The target was an anti-sigma factor antagonist from Acetobacteraceae, or possibly one domain of it: MQIATREVGKVLVIDLAGRLDSRTAGEVGDRIDAIGTGTAHQVVLNLSGLDFVSSAGLRVILRLARLLQSFGGELQIGAAQPMVAEVLRTAGFDSLLRIHATEADALRAFAA

The starting design was a 69-residue minibinder: SDPRALVAPTEQEQRDLLAAGFTRGQVEDMILLLIDLYPFGVEPEEIKRIGRELAELYHRPMVAARAAQ

Predicted complex (target, then binder):
Amino acid sequence: MQIATREVGKVLVIDLAGRLDSRTAGEVGDRIDAIGTGTAHQVVLNLSGLDFVSSAGLRVILRLARLLQSFGGELQIGAAQPMVAEVLRTAGFDSLLRIHATEADALRAFAA
Amino acid sequence: SDPRALVAPTEQEQRDLLAAGFTRGQVEDMILLLIDLYPFGVEPEEIKRIGRELAELYHRPMVAARAAQ
């Protein structure tokens, strides 16, 4: 499980690669909590490298969304692969978060 | 009232998931996800539907094989 961060303008992009499941959720959650203590209020979660997400993984994403919301920020999602995108939609995430086919679309949504 | 009572699968539904091959950990993780949806304002009946659809999705052979890893 790999986690990387990038800054694009005011937006913090978090790249996840591998599997987000019960074995990796704790590590990812800890990294996200450390990020949440910074000044970033606009975050894109880029899921292009993510092959799988479990229920434990979905909980990590929701906790990040609520953390950002508590600071007046927002989490958007981009570039999920077909299987991960189906999981997100099935879990109702498409009505809770702004989800885009590409990172560029998510970045554009923040710029609007 | 208790969000678990409003949104979690029944004891029988949980037993059915275990019989279908989900681990107790997988079932509990799913329950905790459903509980987490409640503060986002998702209606309890919609959360129950999400639970059933996620269980079906994760049961499919391709997704189930990946989940077991």
């Amino acid at each position: 499980m790999q986690i990387a961060t990038r800054e694009v303008g005011k937006v913090l992009v978090i790249d996840l690669a591998g599997r987000l499941d019960s074995r990796t959720a704790g590590e990812v959650g800890d990294r996200i909590d450390a990020i949440g203590t910074g000044t970033a209020h606009q975050v894109v979660l880029n899921l292009s490298g993510l092959d799988f997400v479990s229920s434990a993984g979905l909980r990590v994403i929701l906790r990040l969304a609520r953390l950002l919301q508590s600071f007046g920020g927002e989490l958007q999602i981009g570039a999920a692969q077909p299987m991960v995108a189906e999981v997100l939609r099935t879990a109702g995430f498409d009505s809770l978060l702004r989800i885009h086919a590409t990172e560029a679309d998510a970045l554009r949504a923040f710029a609007a | 009232s208790d969000p678990r009572a409003l949104v979690a699968p029944t004891e029988q539904e949980q037993r059915d998931l275990l019989a279908a091959g989900f681990t107790r950990g997988q079932v509990e993780d799913m329950i905790l996800l459903l509980i987490d949806l409640y503060p986002f304002g998702v209606e309890p009946e919609e959360i129950k539907r999400i639970g059933r659809e996620l269980a079906e999705l994760y049961h499919r052979p391709m997704v189930a094989a990946r989940a077991a890893q």

The site was largely helical. The binder's third helix lay along target Ser55, Ala56, Leu58, Arg59, Leu62, Arg66 and Leu96, while its fourth covered target Phe52 to Ser54, Glu86, Val87, Thr90 and Ala91. Salt bridges joined binder Asp36 to target Arg59 and binder Arg60 to target Glu86.

All structures and outcomes here are a model's predictions, unverified by experiment. Each round edited the best design so far, called the reference, and was compared with it.

## Round 1

The binder edits were leucine 54 to alanine and arginine 66 to glutamine. Leu54 had rested against target Thr90 and Ala91, while binder Arg66 had no lasting contact.

From what the model said, the pair likely diminished binding greatly, and it was dropped. The binder could no longer be placed reliably. Shortening leucine to a methyl group probably left a hydrophobic gap, though that edit was not tested alone.

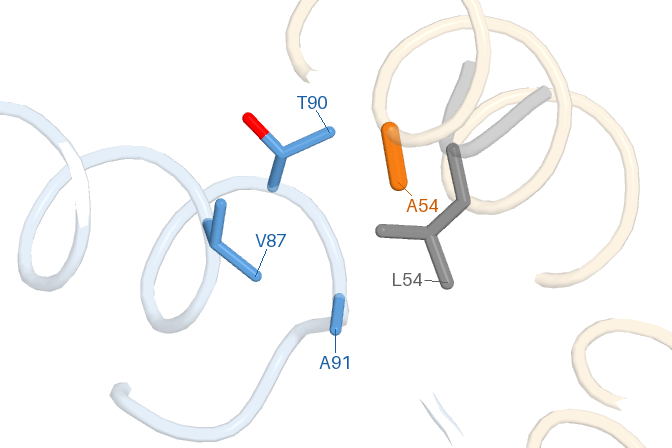
Leucine 54 to alanine near target Val87, Thr90 and Ala91, with the old side chain gray, the new one orange and target residues blue. Only one of the repeated predictions is pictured each time, with dashes for its possible hydrogen bonds; a bond that most other predictions lack is treated as absent in the text.

## Round 2

Binder leucine 33 went to phenylalanine and tyrosine 58 to alanine. Leu33 had touched target Ser55, Leu58 and Arg59. Tyr58 had covered target Phe52, Ser54 and Val87 and hydrogen-bonded to the Val53 backbone.

The model said these edits weakened the interface, so the reference stood. Phe33 left target Ser55 but reached Leu62, Ala91 and Phe93, and binder Leu54 gained target Leu58. Ala58 held no contact, and losing its ring may have outweighed those additions.

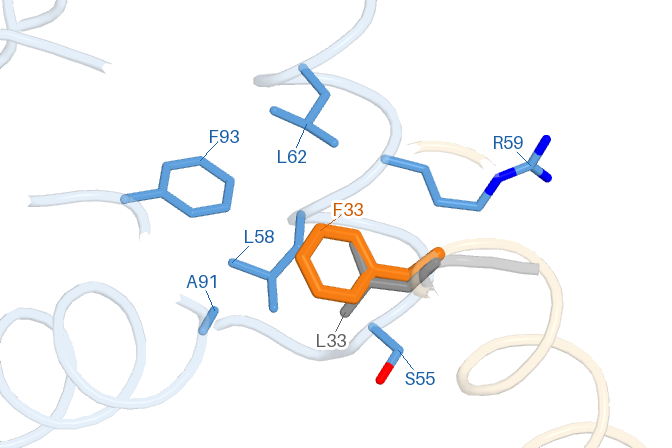
Leucine 33 to phenylalanine among target Ser55, Leu58, Arg59, Leu62, Ala91 and Phe93.

## Round 3

Three binder edits came together: aspartate 29 to asparagine, tyrosine 58 to asparagine and arginine 66 to serine. Asp29 had adjoined target Ala56, Tyr58 had covered the Phe52 and Val87 patch, and binder Arg66 had been free.

The combination was predicted to disfavor binding strongly and was discarded. No dependable binding position emerged. A small, polar asparagine seemed a poor substitute for the ring at 58, although the other edits could have contributed.

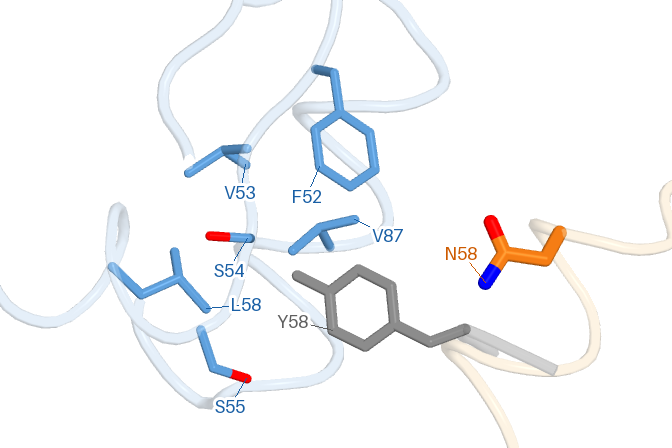
Tyrosine 58 to asparagine, laid onto the reference's pose, near target Phe52, Val53, Ser54 and Val87.

## Round 4

Binder leucine 33 and phenylalanine 40 both went to tyrosine. Leu33 had sat by target Ser55, Leu58 and Arg59, and Phe40 against target Leu62, Arg66 and Leu96.

By the model's account, binding likely fell sharply, and neither edit was kept. The arrangement of the complex became uncertain. Each edit brought a hydroxyl into leucine-rich surroundings, where it may have lost water without finding a hydrogen-bond partner.

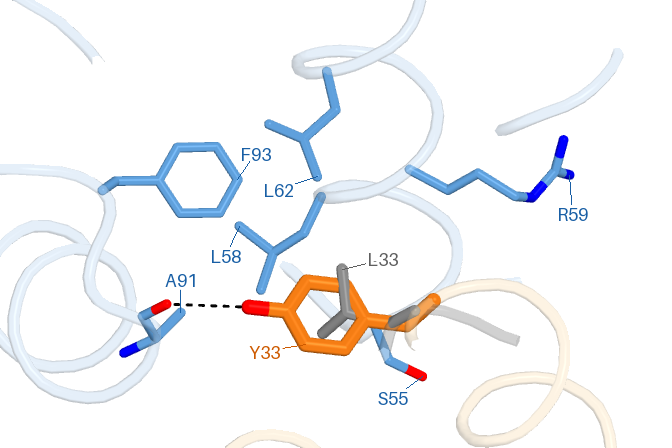
Leucine 33 to tyrosine near target Leu58, Arg59, Leu62 and Phe93.

## Round 5

The binder edits were leucine 37 to phenylalanine, arginine 66 to asparagine and glutamine 69 to tyrosine. Only Leu37 had reached the target, grazing Leu62, Ala91, Phe93 and Leu96.

The model said the interface was much weakened, leaving the reference in place. Yet Phe37 pressed against all four neighbors, binder Pro39 settled against target Arg66, and the other edited residues stayed clear. The contacts did not explain the loss, though crowding by the ring was possible.

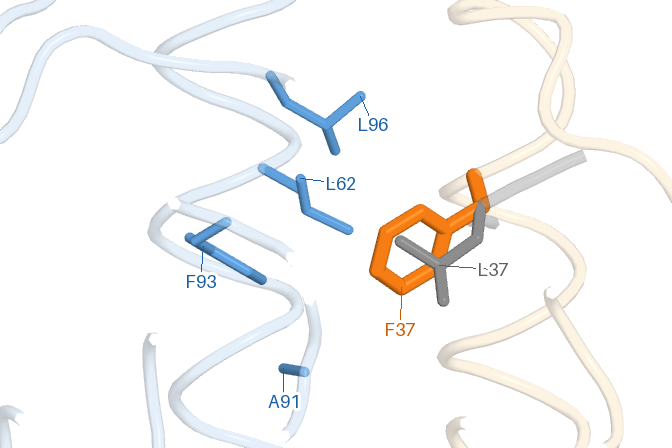
Leucine 37 to phenylalanine among target Leu62, Ala91, Phe93 and Leu96.

## Round 6

Binder phenylalanine 40, which lay against target Leu62, Arg66 and Leu96, went to tyrosine. Binder tyrosine 58, over target Phe52, Ser54 and Val87, went to serine.

These interface edits heavily disfavored predicted binding and were set aside. The model found no convincing placement. Serine offered a hydroxyl without the ring's reach or surface, and Tyr40 again put a polar group near leucines. Either could have been responsible.

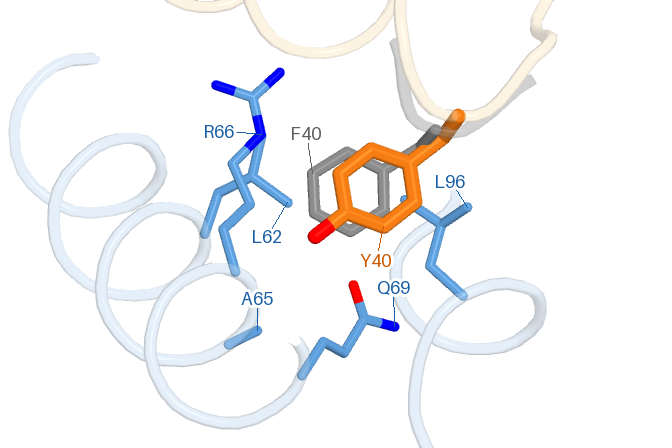
Phenylalanine 40 to tyrosine near target Leu62, Ala65, Arg66, Gln69 and Leu96.

## Round 7

Binder proline 39 went to arginine and tyrosine 58 to phenylalanine. Pro39 had only brushed target Arg66, while Tyr58 had combined ring contacts with its hydrogen bond to target Val53.

From what the model said, the pair likely enhanced binding, and it became the reference. Arg39 made a backbone hydrogen bond with target Arg66, and binder Val42 gained target Leu96. Phe58 kept target Ser54 and Val87 but lost Phe52 and the hydrogen bond. Removing proline may have let the helix end settle better, though neither edit was isolated.

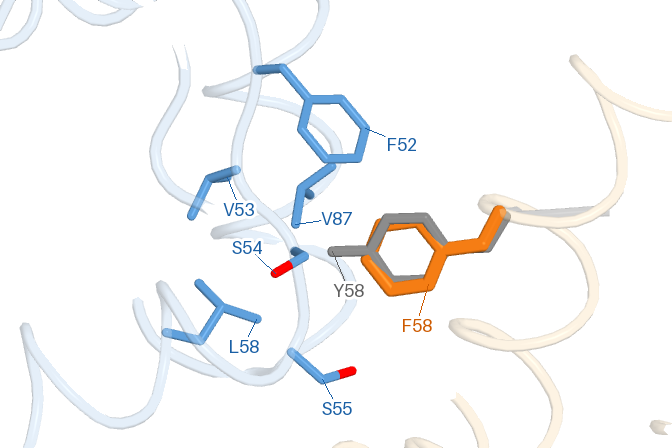
Tyrosine 58 to phenylalanine beside target Phe52, Val53, Ser54 and Val87.

## Round 8

The binder edits were methionine 30 to leucine, leucine 32 to aspartate and lysine 48 to arginine. Met30 had skimmed target Ser55, Leu32 had leaned on target Arg59, and Lys48 had no regular partner.

The model said the interface was about as strong as before, so the edits were not retained. Asp32 formed a salt bridge with target Arg59, and binder Phe58 gained target Ser55. Leu30 remained marginal and Arg48 free. The cost of stripping water from the charges may have offset the new bridge.

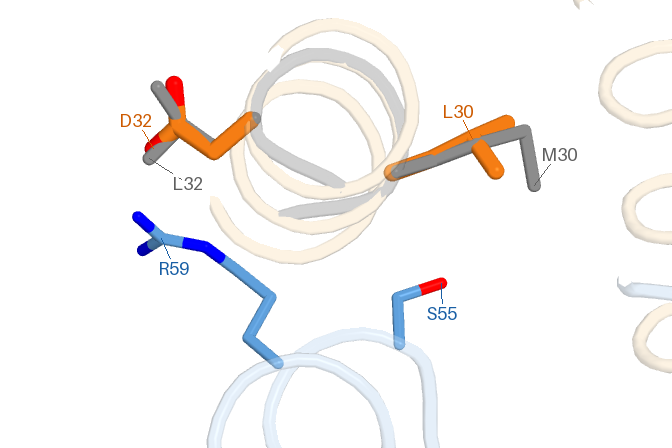
Leucine 32 to aspartate and methionine 30 to leucine, with target Arg59 and Ser55.

## Round 9

Binder methionine 30, at the fringe of target Ser55, went to threonine. Binder leucine 37, by now resting on target Leu62, went to valine.

Together they disfavored binding in the model and were dropped. Thr30 hydrogen-bonded to target Ser55, but Val37 only grazed target Leu62 and Ala91, and binder Val42 lost target Leu96. Looser hydrophobic contact probably cost more than the hydrogen bond returned. Both residues also branch close to the backbone, which suits helices poorly.

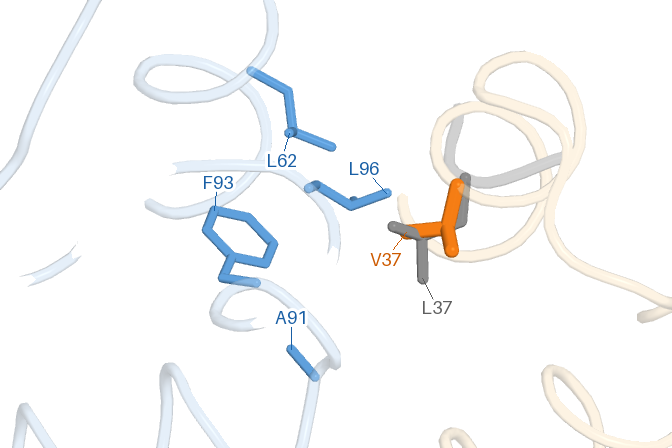
Leucine 37 to valine near target Leu62, Ala91, Phe93 and Leu96.

## Round 10

The binder edits were leucine 32 to aspartate, glutamate 46 to arginine and proline 61 to isoleucine. Leu32 had touched target Arg59, while the other two had no lasting contacts.

According to the model, binding likely improved, and all three entered the reference. Asp32 again bridged to target Arg59, and Arg46 hydrogen-bonded to target Ser95. Ile61 met target Phe52 and Met83, and binder Phe58 regained Phe52. Since Asp32 had brought no evident gain in round 8, the new hydrogen bond, wider hydrophobic coverage or removal of a helical proline seemed likelier causes.

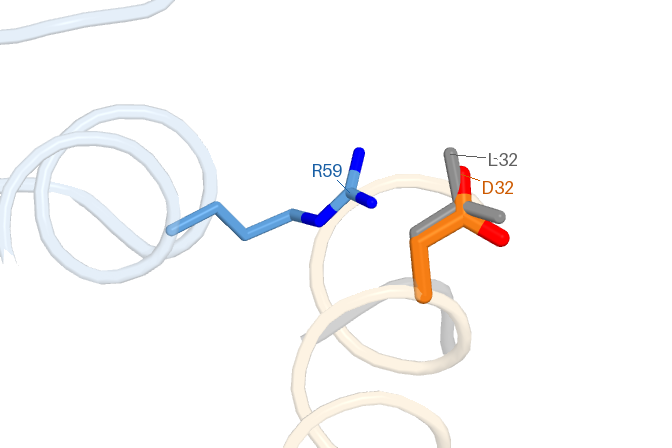
Leucine 32 to aspartate beside target Arg59.

## Round 11

Binder aspartate 29 went to tryptophan, and aspartate 36 and arginine 46 both went to tyrosine. They had, respectively, touched target Ala56, bridged to target Arg59 and hydrogen-bonded to target Ser95.

The model said the trio greatly weakened the interface, and it was rejected. Trp29 lay against target Ser22 and Ala56, Tyr36 against Arg59, Leu62 and Arg63, and Tyr46 only faintly met Gly92 and Ser95. Aromatic bulk apparently could not replace the lost polar bonds, particularly near the target's arginines.

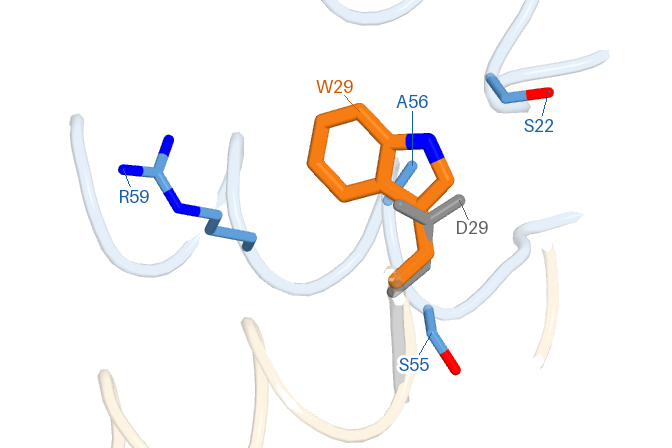
Aspartate 29 to tryptophan near target Ser22, Ser55, Ala56 and Arg59.

## Round 12

The binder edits were lysine 48 to arginine, glutamate 56 to lysine and methionine 62 to arginine. None of these fourth-helix residues had consistently touched the target.

The edits had a roughly neutral influence on predicted binding, and the reference stayed. The replacements made no lasting contacts either, so the added positive charge presumably faced solvent.

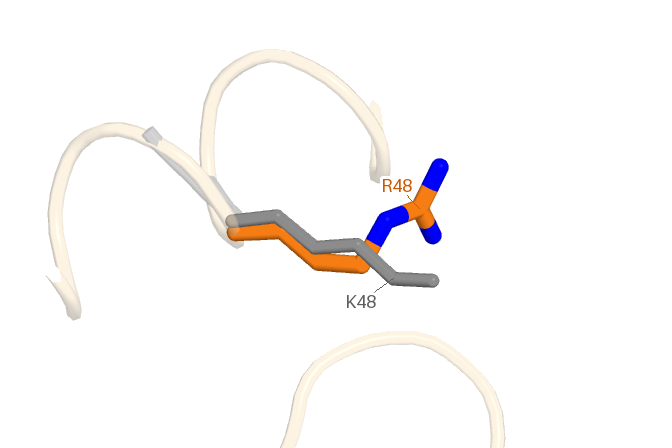
Lysine 48 to arginine, with no target residue close enough to be drawn.

## Round 13

Binder leucine 33 went to glutamate and phenylalanine 40 to lysine. Leu33 had contacted target Ser55, Leu58 and Arg59, and Phe40 target Leu62, Ala65, Arg66 and Leu96.

From what the model said, binding likely diminished severely, and both were discarded. No reliable complex was obtained. Burying charges against leucines is costly, and Lys40 may also have been repelled by target Arg66.

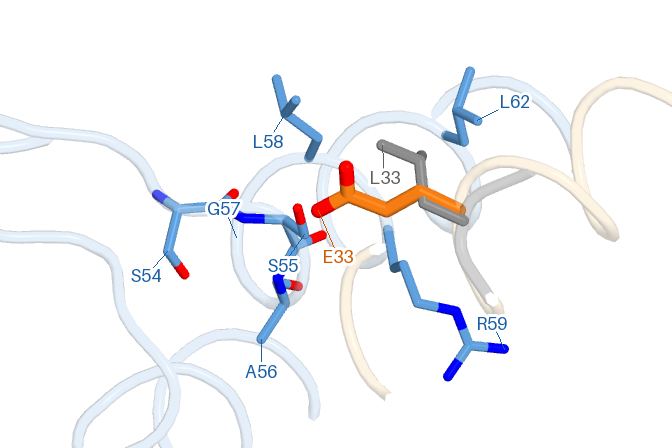
Leucine 33 to glutamate, laid onto the reference's pose, near target Ser55, Leu58, Arg59 and Leu62.

## Round 14

The binder edits were leucine 33 to methionine, phenylalanine 58 to leucine and isoleucine 61 to valine. Leu33 had touched target Ser55, Leu58 and Arg59, Phe58 target Phe52, Ser54 and Val87, and Ile61 target Phe52 and Met83.

The model said the interface weakened, so the reference held. Met33 lost target Ser55, while Val61 kept both partners. Binder Leu58 merely brushed target Val53, Ser55 and Val87, suggesting that this patch needed a ring's broad face as well as hydrophobicity.

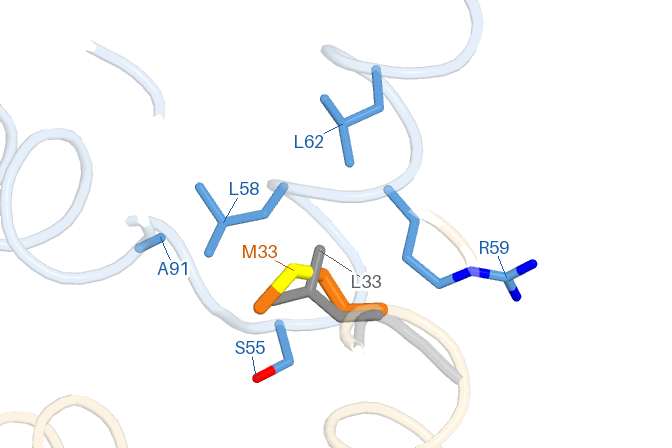
Leucine 33 to methionine near target Ser55, Leu58, Arg59 and Leu62.

## Round 15

Binder alanine 8 went to serine, glutamine 26 to glutamate and phenylalanine 58 to tyrosine. Only Phe58 had engaged the target, at Phe52, Ser54 and Val87.

The influence on modelled binding was about neutral, and nothing was carried forward. Ser8 and Glu26 stayed clear. Tyr58 kept the ring contacts, added target Val53 and hydrogen-bonded to the Val53 and Ser55 backbones. Those bonds may simply have repaid the cost of burying the hydroxyl.

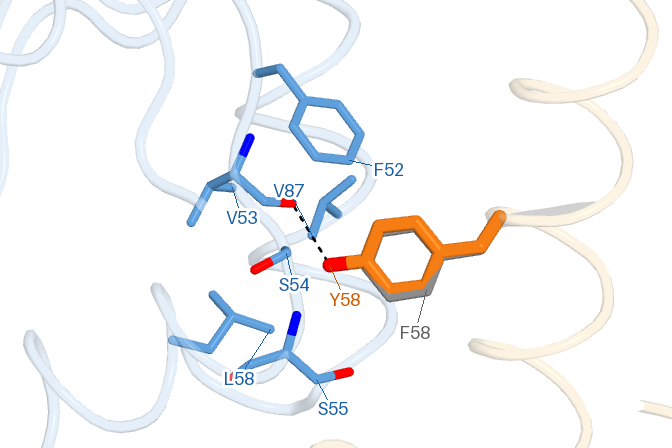
Phenylalanine 58 to tyrosine beside target Phe52, Val53, Ser54, Ser55 and Val87.

## Round 16

The binder edits were methionine 30 to glutamine, arginine 39 to lysine and leucine 54 to isoleucine. Met30 had grazed target Ser55, Arg39 had made a backbone hydrogen bond with target Arg66, and Leu54 had covered target Thr90 and Ala91.

By the model's account, these likely had little effect on binding, and the reference remained. Gln30 stayed peripheral, and Lys39 preserved the backbone bond. Ile54 kept both partners and added target Val87, while binder Phe58 gained target Val53. Similar side chains apparently served equally well.

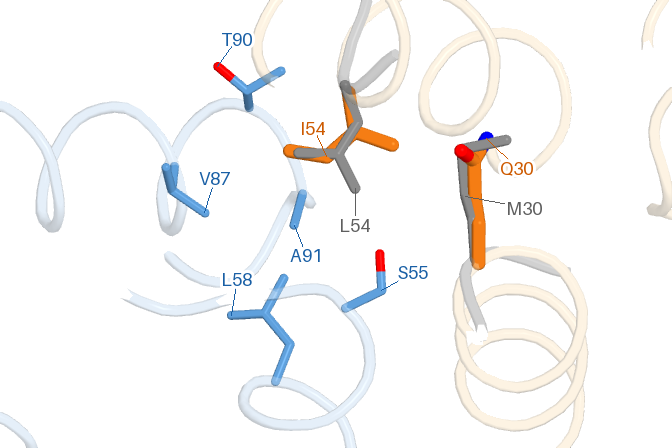
Leucine 54 to isoleucine and methionine 30 to glutamine, with target Ser55, Val87, Thr90 and Ala91.

## Round 17

Binder glutamate 11, which had no lasting target contact, went to proline. Binder phenylalanine 58, against target Phe52, Ser54 and Val87, went to tyrosine.

The model said the pair left the interface about as strong, and it was not adopted. Pro11 stayed clear, while Tyr58 again kept the ring contacts and hydrogen-bonded to the backbones of target Val53 and Ser55. The two rings appeared interchangeable, pointing to position 39 as the likelier source of the gain in round 7.

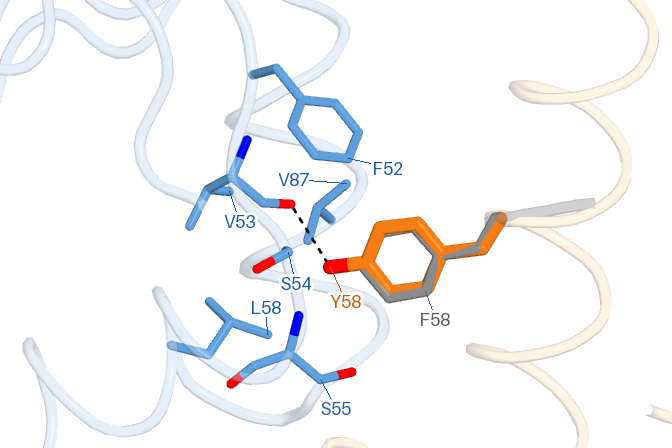
Phenylalanine 58 to tyrosine near target Phe52, Val53, Ser54, Ser55 and Val87.

## The final design

The best design was the reference from round 10: SDPRALVAPTEQEQRDLLAAGFTRGQVEDMIDLLIDLYRFGVEPERIKRIGRELAELFHRIMVAARAAQ

It carried leucine 32 to aspartate, proline 39 to arginine, glutamate 46 to arginine, tyrosine 58 to phenylalanine and proline 61 to isoleucine. It was predicted to bind far better than the start, with a confidently modelled interface.

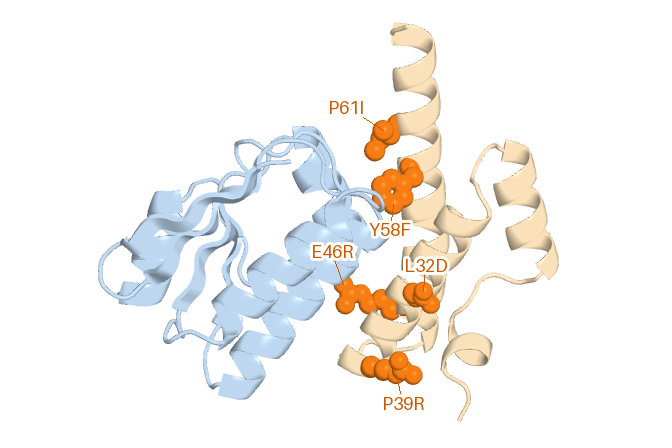
The final complex, with the target pale blue, the binder pale orange and side chains that differ from the start as orange spheres.

Although edits always came in groups, the predictions favored a hydrophobic center. Binder Leu33, Leu37 and Phe40 covered the target's Leu58, Leu62 and Leu96 surface, and leucine or isoleucine at 54 suited target Thr90 and Ala91, flanked by binder Ile50 and Leu57. Position 58 did best with phenylalanine or tyrosine over target Phe52 and Val87, with Ile61 alongside reaching target Met83.

At the rim, the predictions favored aspartate at 36, and possibly 32, facing target Arg59, and arginine or lysine at 39 beside target Arg66. Binder Arg46 and Arg60 paired with target Ser95 and Glu86. They argued against polar or charged groups at 33 and 40, resizing Leu37, shrinking 54 or 58, and trading the rim's polar bonds for aromatic bulk.